The target is the mandelate racemase/muconate lactonizing enzyme N-terminal domain-containing protein from Paenibacillus.

Target sequence: MLSVSIQDSSFPPEQPRYVSVSRIEVFVIPALAVDSAGYRVCLRISSDLGYGWGEQFVSDSEPSLQLDRWSPLLRTFIGRFPLTSLAERLTERIAESINPDNRAYRLFAAAVQQFLHADAQRSPLSADSAFSEESVLQRRAVAYLSVD

Starting minibinder sequence: SIRLSLKELKEGIEELRKALNEAPADDPEAGKRIFESLVILYKIFVENHPEDTPEVREVEELFYDLYHDLVLKFMLDRFGSAFRENYEKLFRRR

The two are predicted to dock like this:
């Protein structure tokens, strides 16, 4: 949670806002850039607050994505949680992870930040002329993970 | 410094597609050569054709299709067993 007002006065605790996460999906899309090739890795949270999206570019020269290892990690975030507790748990998991699992937690954390900000739920793929719709996303992905 | 038309770029993509189809899947050096050529050709494309027109977008789609298929042929194991299972699910959803 972005701090809005600790500096502003006797800050009362905000009433926790909850999110019910029902599904987490990961799409791996080959992507080309000048002097680089790799993958756009897009994560979508399905929840009672709507969709939350995270995106990260992973260069082909970086360690391979082992999506088999991501499924059990992400499954622990299915359910109903206070948003601030979810964000805190992700921070702890990122700090504790020493292997490629950090990418899964960072990607999920990016999506959770959308729920914490006013601009939540804008798909990172809607501004990309090559991937303007969910059906185009499904056609372009070379790997897909769905956890519920 | 290298200047290629959209037609010449399409021809280059076709040559790389033929090389990809002919390369044995168990020959990673062939995959590496095709990948390196693809990256070079894409750089030329981006530098020569920065405009956002339907014709340029068509060529960009051909680059993405080629890279997508290169990944499927030579990089399948990078994503573990979930890659193979998820790939079939994605294509069956059409």

All structures here, and all gains, losses and ties in binding, are computed rather than measured.

## Variant 1

Problem: Binder Val39, in helix 2, grazes target Ala37, and binder Tyr64, in helix 3, rests on target Leu32. True or false: Val39 to Met with Tyr64 to Leu costs some predicted binding.

Solution: False; predicted binding improves, and this variant becomes the incumbent, the design that further mutations build on. Met39 lies against target Leu32, Ser36 and Ala37, while Leu64 keeps the Leu32 contact. A better nonpolar fit may explain the gain, but neither mutation can be credited alone.

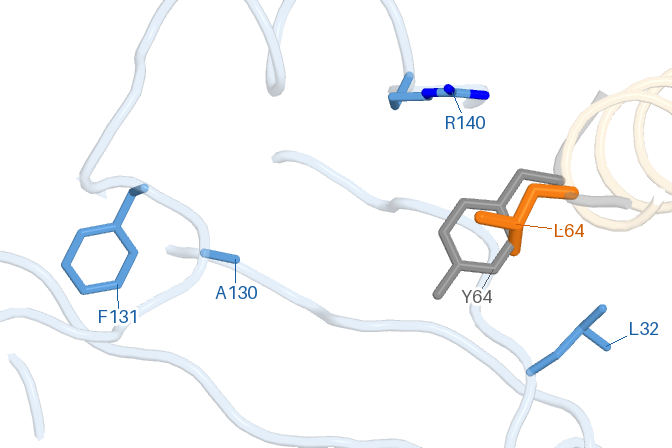
Tyr64 to Leu, with the old side chain gray, the new one orange, and target Leu32, Ala130, Phe131 and Arg140 blue. Each close-up shows one of several predicted models, with close polar atoms joined by dashes; the description keeps to bonds found in a majority of the models.

## Variant 2

Problem: Binder Asn86, in helix 4, hydrogen-bonds to the backbone of target Tyr144. What is the predicted binding outcome of Asn86 to Phe?

Solution: A reduction, so the incumbent stays. Phe86 touches target Ala141, Ala143 and Tyr144, but its side chain cannot hydrogen-bond. The added packing apparently fails to repay that loss.

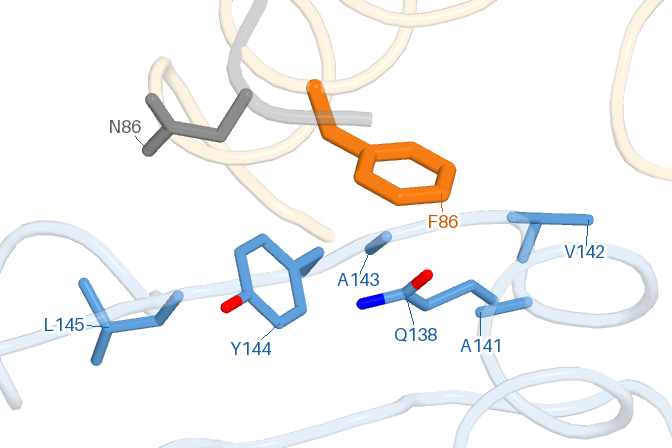
Asn86 to Phe, with target Ala141, Ala143 and Tyr144.

## Variant 3

Problem: Binder Met39 contacts target Leu32, Ser36 and Ala37, and binder His68, in helix 3, contacts target Pro30, Arg140 and Val142. Describe the change in predicted affinity from Met39 to Ser with His68 to Leu.

Solution: Predicted affinity falls sharply, and both mutations are dropped. No reliable bound arrangement emerges, so there are no new contacts to interpret, and the blame cannot be divided.

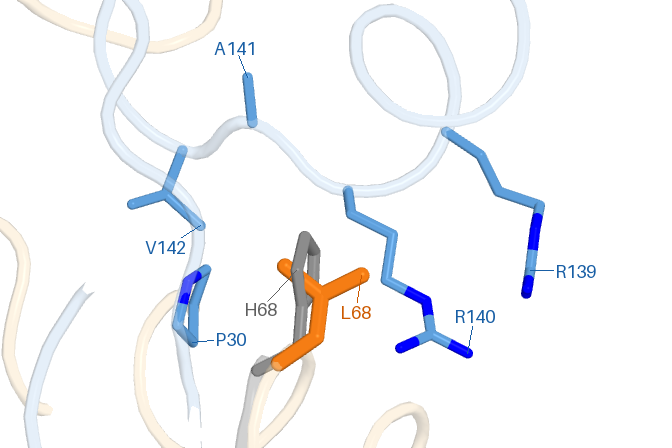
His68 to Leu, with target Pro30, Arg140 and Val142.

## Variant 4

Problem: Binder Tyr67, in helix 3, sits against target Pro30, Ala31, Leu32 and Ala37 and hydrogen-bonds to the target's Gly38 backbone. Can the Tyr67 to Trp variant out-bind the incumbent?

Solution: Yes, it is predicted to, and it becomes the incumbent. Trp67 keeps those contacts, adds packing against target Gly38, Tyr39 and Asp60, and gains a hydrogen bond to the target's Ala31 backbone. Binder Leu64 also reaches Ala31. The larger ring system probably covers this loop more fully.

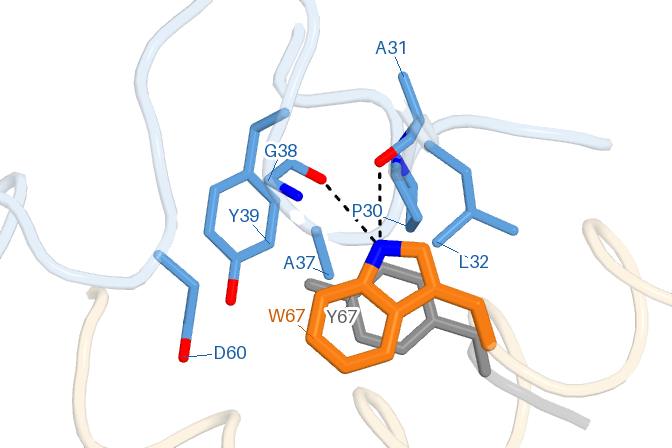
Tyr67 to Trp, with target Pro30, Ala31, Leu32, Gly38 and Tyr39.

## Variant 5

Problem: Binder Met39 now rests on target Ser36 and Ala37. True or false: Met39 to Val weakens predicted binding.

Solution: False; predicted binding is retained, but without a gain the incumbent keeps Met39. Val39 only brushes target Asp35, Ser36 and Ala37, so methionine's reach seems dispensable, at least with Trp67 present.

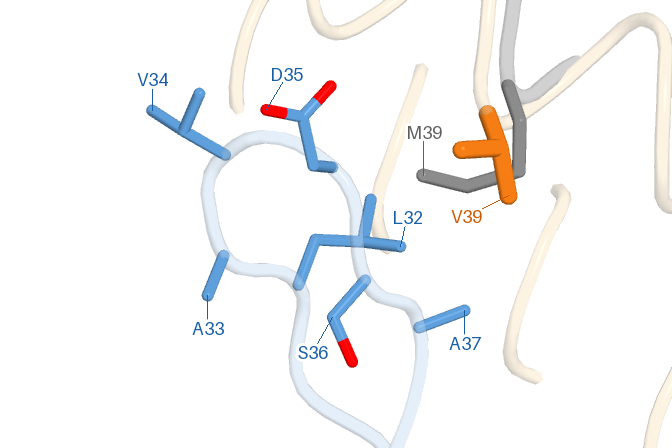
Met39 to Val, with target Asp35, Ser36 and Ala37.

## Variant 6

Problem: What is the modelled binding outcome of Met39 to Asn, at the same binder position against target Ser36 and Ala37?

Solution: A reduction, and Met39 stays. Asn39 does hydrogen-bond to the backbone of target Ala37. Since methionine and valine both fare better, this position probably prefers a nonpolar side chain: stripping water from an amide can cost more than one hydrogen bond returns.

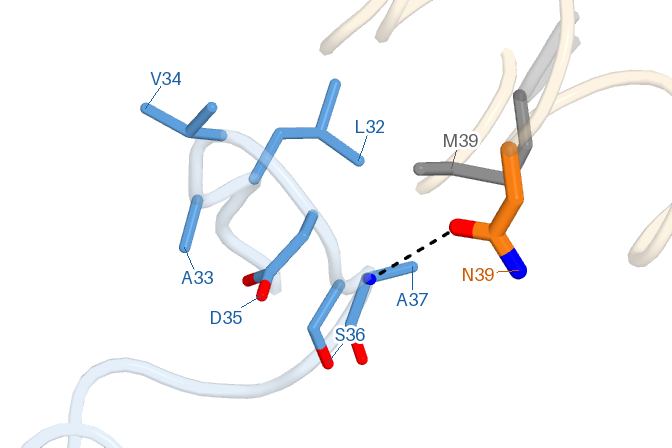
Met39 to Asn, with target Ser36 and Ala37.

## Variant 7

Problem: Binder Glu61, in helix 3, forms a salt bridge with target Arg140. Describe the change in predicted affinity from Glu61 to Arg.

Solution: Predicted affinity holds steady, and the incumbent stands. Arg61 has no lasting target contact. Elsewhere, binder Lys89 meets target Tyr144, and binder Arg93 nears the like-charged target Arg23. The lost bridge seems to contribute little, though these shifts complicate the reading.

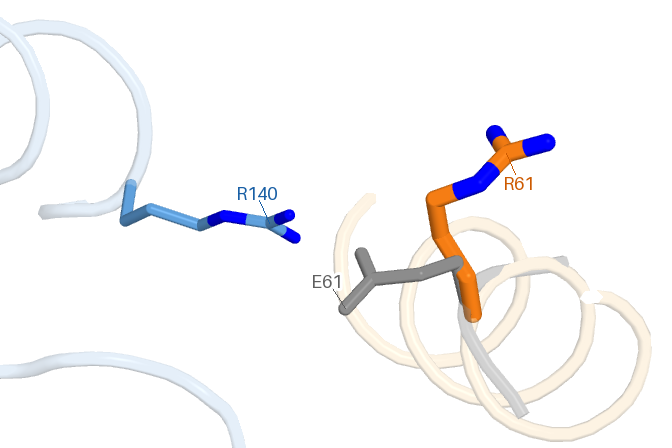
Glu61 to Arg, with target Arg140.

## Variant 8

Problem: Binder Met39 touches target Ser36 and Ala37, while Asp52, in a binder loop, has no persistent target contact. Can Met39 to Val with Asp52 to Pro out-bind the incumbent?

Solution: No, the prediction is a tie, and neither is kept. Val39 again skims target Asp35, Ser36 and Ala37, and Pro52 finds no steady partner. Binder Arg78 loses its hydrogen bond to the target's Asp60 backbone. As Val39 alone also ties, the loop appears to tolerate a rigid proline.

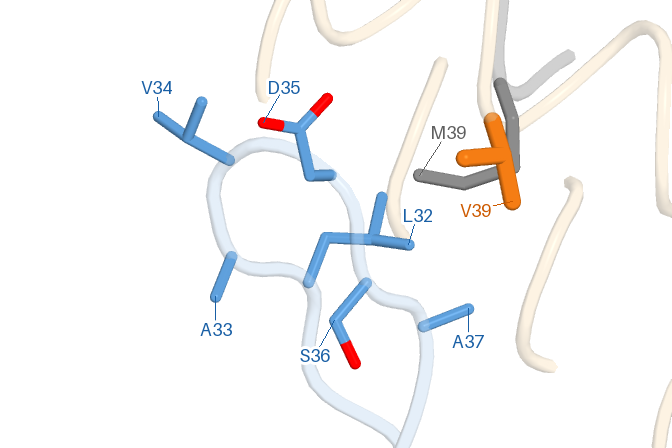
Met39 to Val, with the target stretch from Leu32 through Ala37.

## Variant 9

Problem: Binder Leu72, in helix 3, leans on target Val142. True or false: Leu72 to Phe costs some predicted binding.

Solution: True, predicted binding weakens, so Leu72 stays. Phe72 keeps no stable contact with the target. Its flat, bulky ring probably cannot settle where leucine fits.

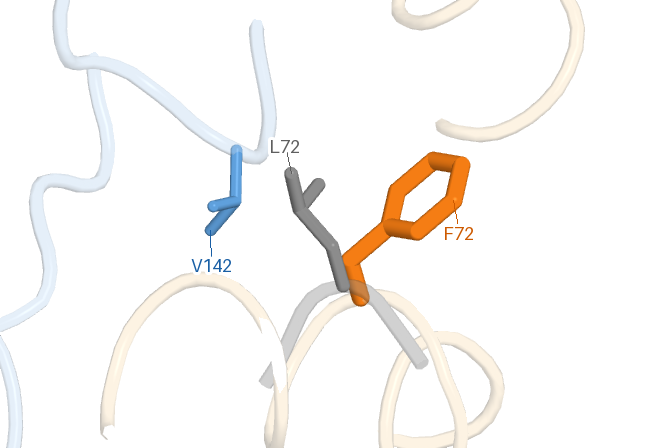
Leu72 to Phe, with target Val142.

## Variant 10

Problem: Binder Trp67 contacts target Pro30, Ala31, Leu32, Ala37, Gly38, Tyr39 and Asp60. What is the predicted binding outcome of Trp67 to Arg?

Solution: A large reduction, and Trp67 stays. Arg67 keeps the hydrogen bond to target Gly38 but packs against only Pro30 and Leu32. It forms a salt bridge with target Asp60, while binder Arg78 loses its own. A swapped charge pair seems a poor return for the broad aromatic surface.

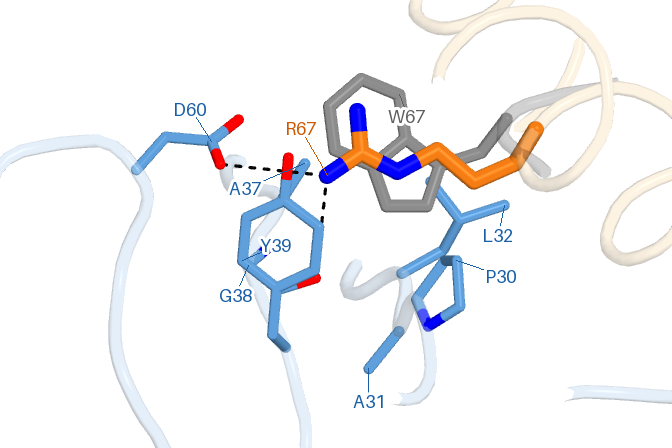
Trp67 to Arg, with target Pro30, Leu32, Gly38 and Asp60.

## Variant 11

Problem: Binder Phe35, in helix 2, lies against target Ala37. Describe the change in predicted affinity from Phe35 to Lys.

Solution: Predicted affinity rises, making this the incumbent. Lys35 runs alongside target Asp60 and forms a salt bridge with it. Binder Leu38 and Tyr42 also gain contacts with target Leu32 and Val34, respectively. A flexible, positive side chain likely suits the nearby acid better than a nonpolar ring does.

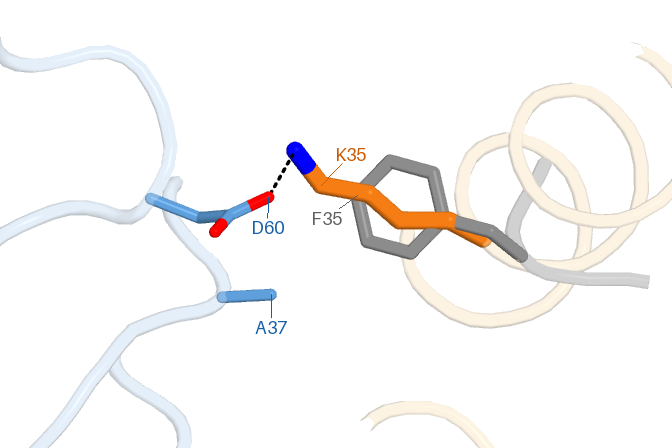
Phe35 to Lys, with target Ala37 and Asp60.

## Variant 12

Problem: Binder Trp67 spans the target surface from Pro30 to Tyr39 and Asp60, hydrogen-bonding to the Ala31 and Gly38 backbones. Can the Trp67 to Leu variant out-bind the incumbent?

Solution: No, its predicted binding falls far short, and it is discarded. Leu67 reaches only target Pro30, Ala31 and Leu32 and makes neither hydrogen bond. Binder Tyr42 also loses target Ala33 and Val34. Hydrophobicity alone appears insufficient here without ring area and a hydrogen-bond donor.

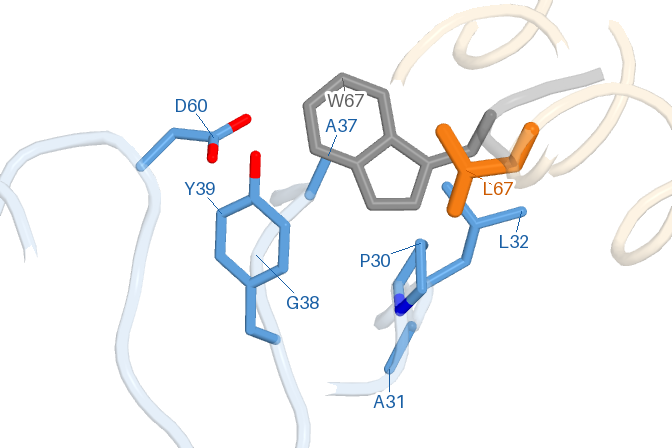
Trp67 to Leu, with target Pro30, Ala31, Leu32 and Gly38.

## Variant 13

Problem: Binder Lys43, in helix 2, forms a salt bridge with target Asp35. True or false: Lys43 to Ser sacrifices some predicted binding.

Solution: False; predicted binding is about the same, and the incumbent remains. Ser43 merely grazes target Val34. Among other shifts, binder Ser81 gains a hydrogen bond to target Asp68, while binder Tyr42 loses target Ala33 and Val34. The bridge may be worth little, or the gains may offset its loss.

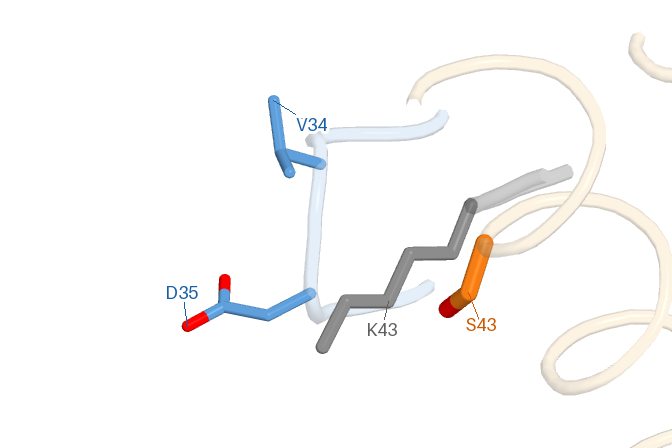
Lys43 to Ser, with target Val34 and Asp35.

## Variant 14

Problem: Binder Arg78, in helix 3, holds target Asp60 through packing, a salt bridge and a hydrogen bond to its backbone. What is the computed binding outcome of Arg78 to Tyr?

Solution: No meaningful shift, so Arg78 stays. Tyr78 settles against target Tyr39, Pro63, Ser64 and Leu65 and hydrogen-bonds to the target backbone at Glu62 and Pro63, while its own backbone bonds to that of Leu65. One set of contacts seems to replace another of similar worth.

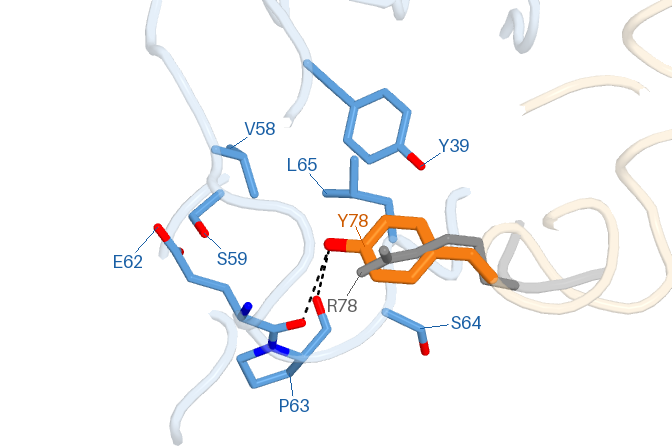
Arg78 to Tyr, with target Tyr39, Glu62, Pro63, Ser64 and Leu65.

## Variant 15

Problem: Binder Glu61 still pairs with target Arg140. Describe the change in predicted affinity from Glu61 to Gln.

Solution: Predicted affinity stays level, and the mutation is not kept. Neutral Gln61 only brushes target Arg140. With charge removal and reversal both tolerated, this salt bridge looks optional.

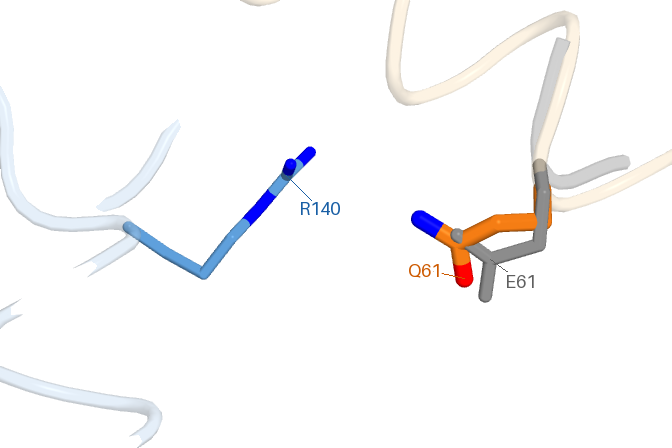
Glu61 to Gln, with target Arg140.

## Variant 16

Problem: Binder Tyr87, in helix 4, rests on target Val142. Can the Tyr87 to Phe variant out-bind the incumbent?

Solution: No, they tie in predicted binding, and Tyr87 stays. Phe87 contacts target Ala141, Val142, Ala143 and Tyr144. The hydroxyl seems unnecessary, but the contacts do not explain why wider packing brings no gain.

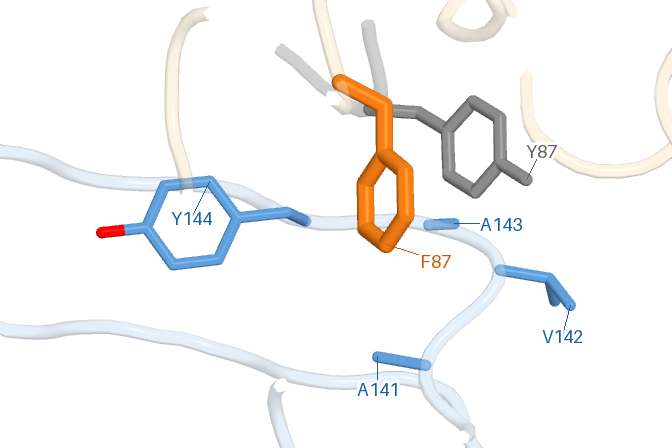
Tyr87 to Phe, with target Ala141, Val142, Ala143 and Tyr144.

## Variant 17

Problem: In binder helix 2, Leu38 touches target Leu32, and Tyr42 covers target Leu32, Ala33 and Val34. True or false: Leu38 to Tyr with Tyr42 to Phe lowers predicted binding.

Solution: False; predicted binding is preserved, though neither mutation is carried forward. Tyr38 skims target Leu32 and Ala37, and Phe42 lies against target Leu32 and Ser36. Among other losses, binder Trp67 gives up its hydrogen bond to target Ala31, so that bond may not be essential.

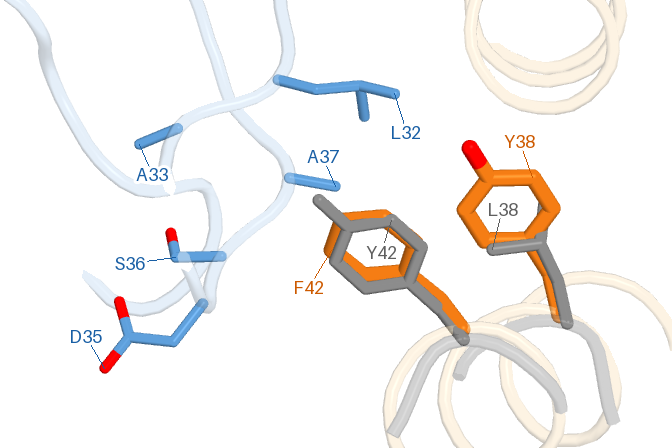
Leu38 to Tyr and Tyr42 to Phe, with the old binder laid onto the new pose beside target Leu32, Ala33, Ser36 and Ala37.

## Variant 18

Problem: Binder Met75, in helix 3, lightly touches target Tyr39 and Asp60. What is the expected binding outcome of Met75 to Ile?

Solution: No appreciable change, and the incumbent holds. Ile75 touches the same pair just as lightly, suggesting that neither side chain contributes much.

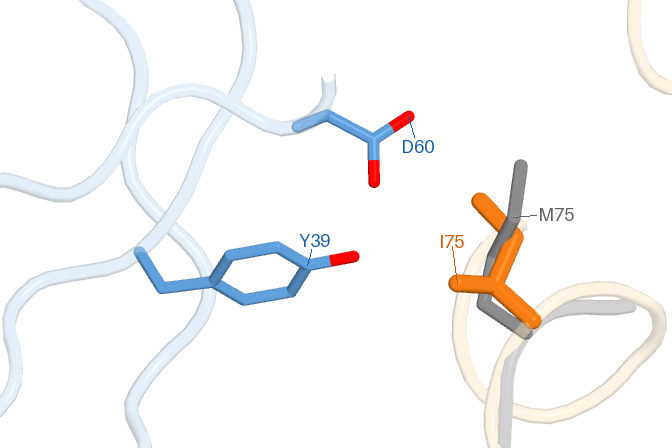
Met75 to Ile, with target Tyr39 and Asp60.

## What the predictions favor

The best design comes from variant 11 and carries Phe35 to Lys, Val39 to Met, Tyr64 to Leu and Tyr67 to Trp. Its predicted binding is far better than the starting design's, and its interface is modelled with confidence.

Final sequence: SIRLSLKELKEGIEELRKALNEAPADDPEAGKRIKESLMILYKIFVENHPEDTPEVREVEELFLDLWHDLVLKFMLDRFGSAFRENYEKLFRRR

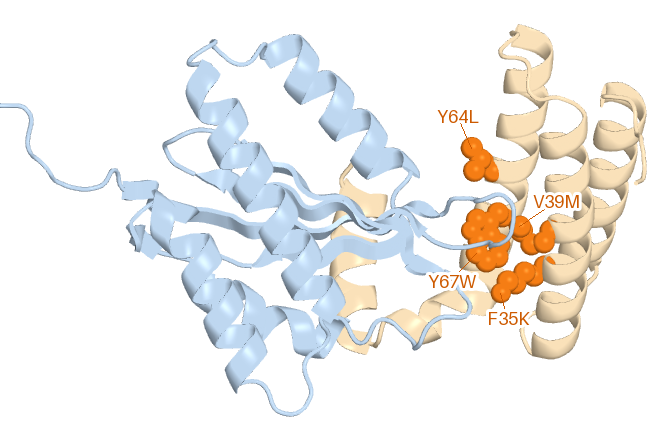
The whole final complex, with the target pale blue, the binder pale orange and the side chains that differ from the start as orange spheres.

Above all, the predictions favor a large aromatic hydrogen-bond donor at binder position 67, facing target Pro30, Ala31, Leu32 and Gly38. Tryptophan beats tyrosine, while arginine and leucine fall far below tryptophan. They also favor lysine at binder position 35, beside target Asp60, and nonpolar methionine or valine at binder position 39. Binder Leu38, Tyr42 and Leu64 surround target Leu32, with some room for substitution.

Binder His68, Val71, Leu72, Phe79, Phe83, Tyr87 and Leu90 give mostly nonpolar cover to the target strand from Val142 to Leu145, although most are not tested individually. Extra bulk near this strand is no sure gain: the predictions disfavor phenylalanine at binder positions 72 and 86. They also disfavor binder Asn39, and Ser39 combined with Leu68. Binder positions 43, 61, 75, 78 and 87 tolerate the replacements tried, so a salt bridge or an added contact in a model need not mean stronger predicted binding.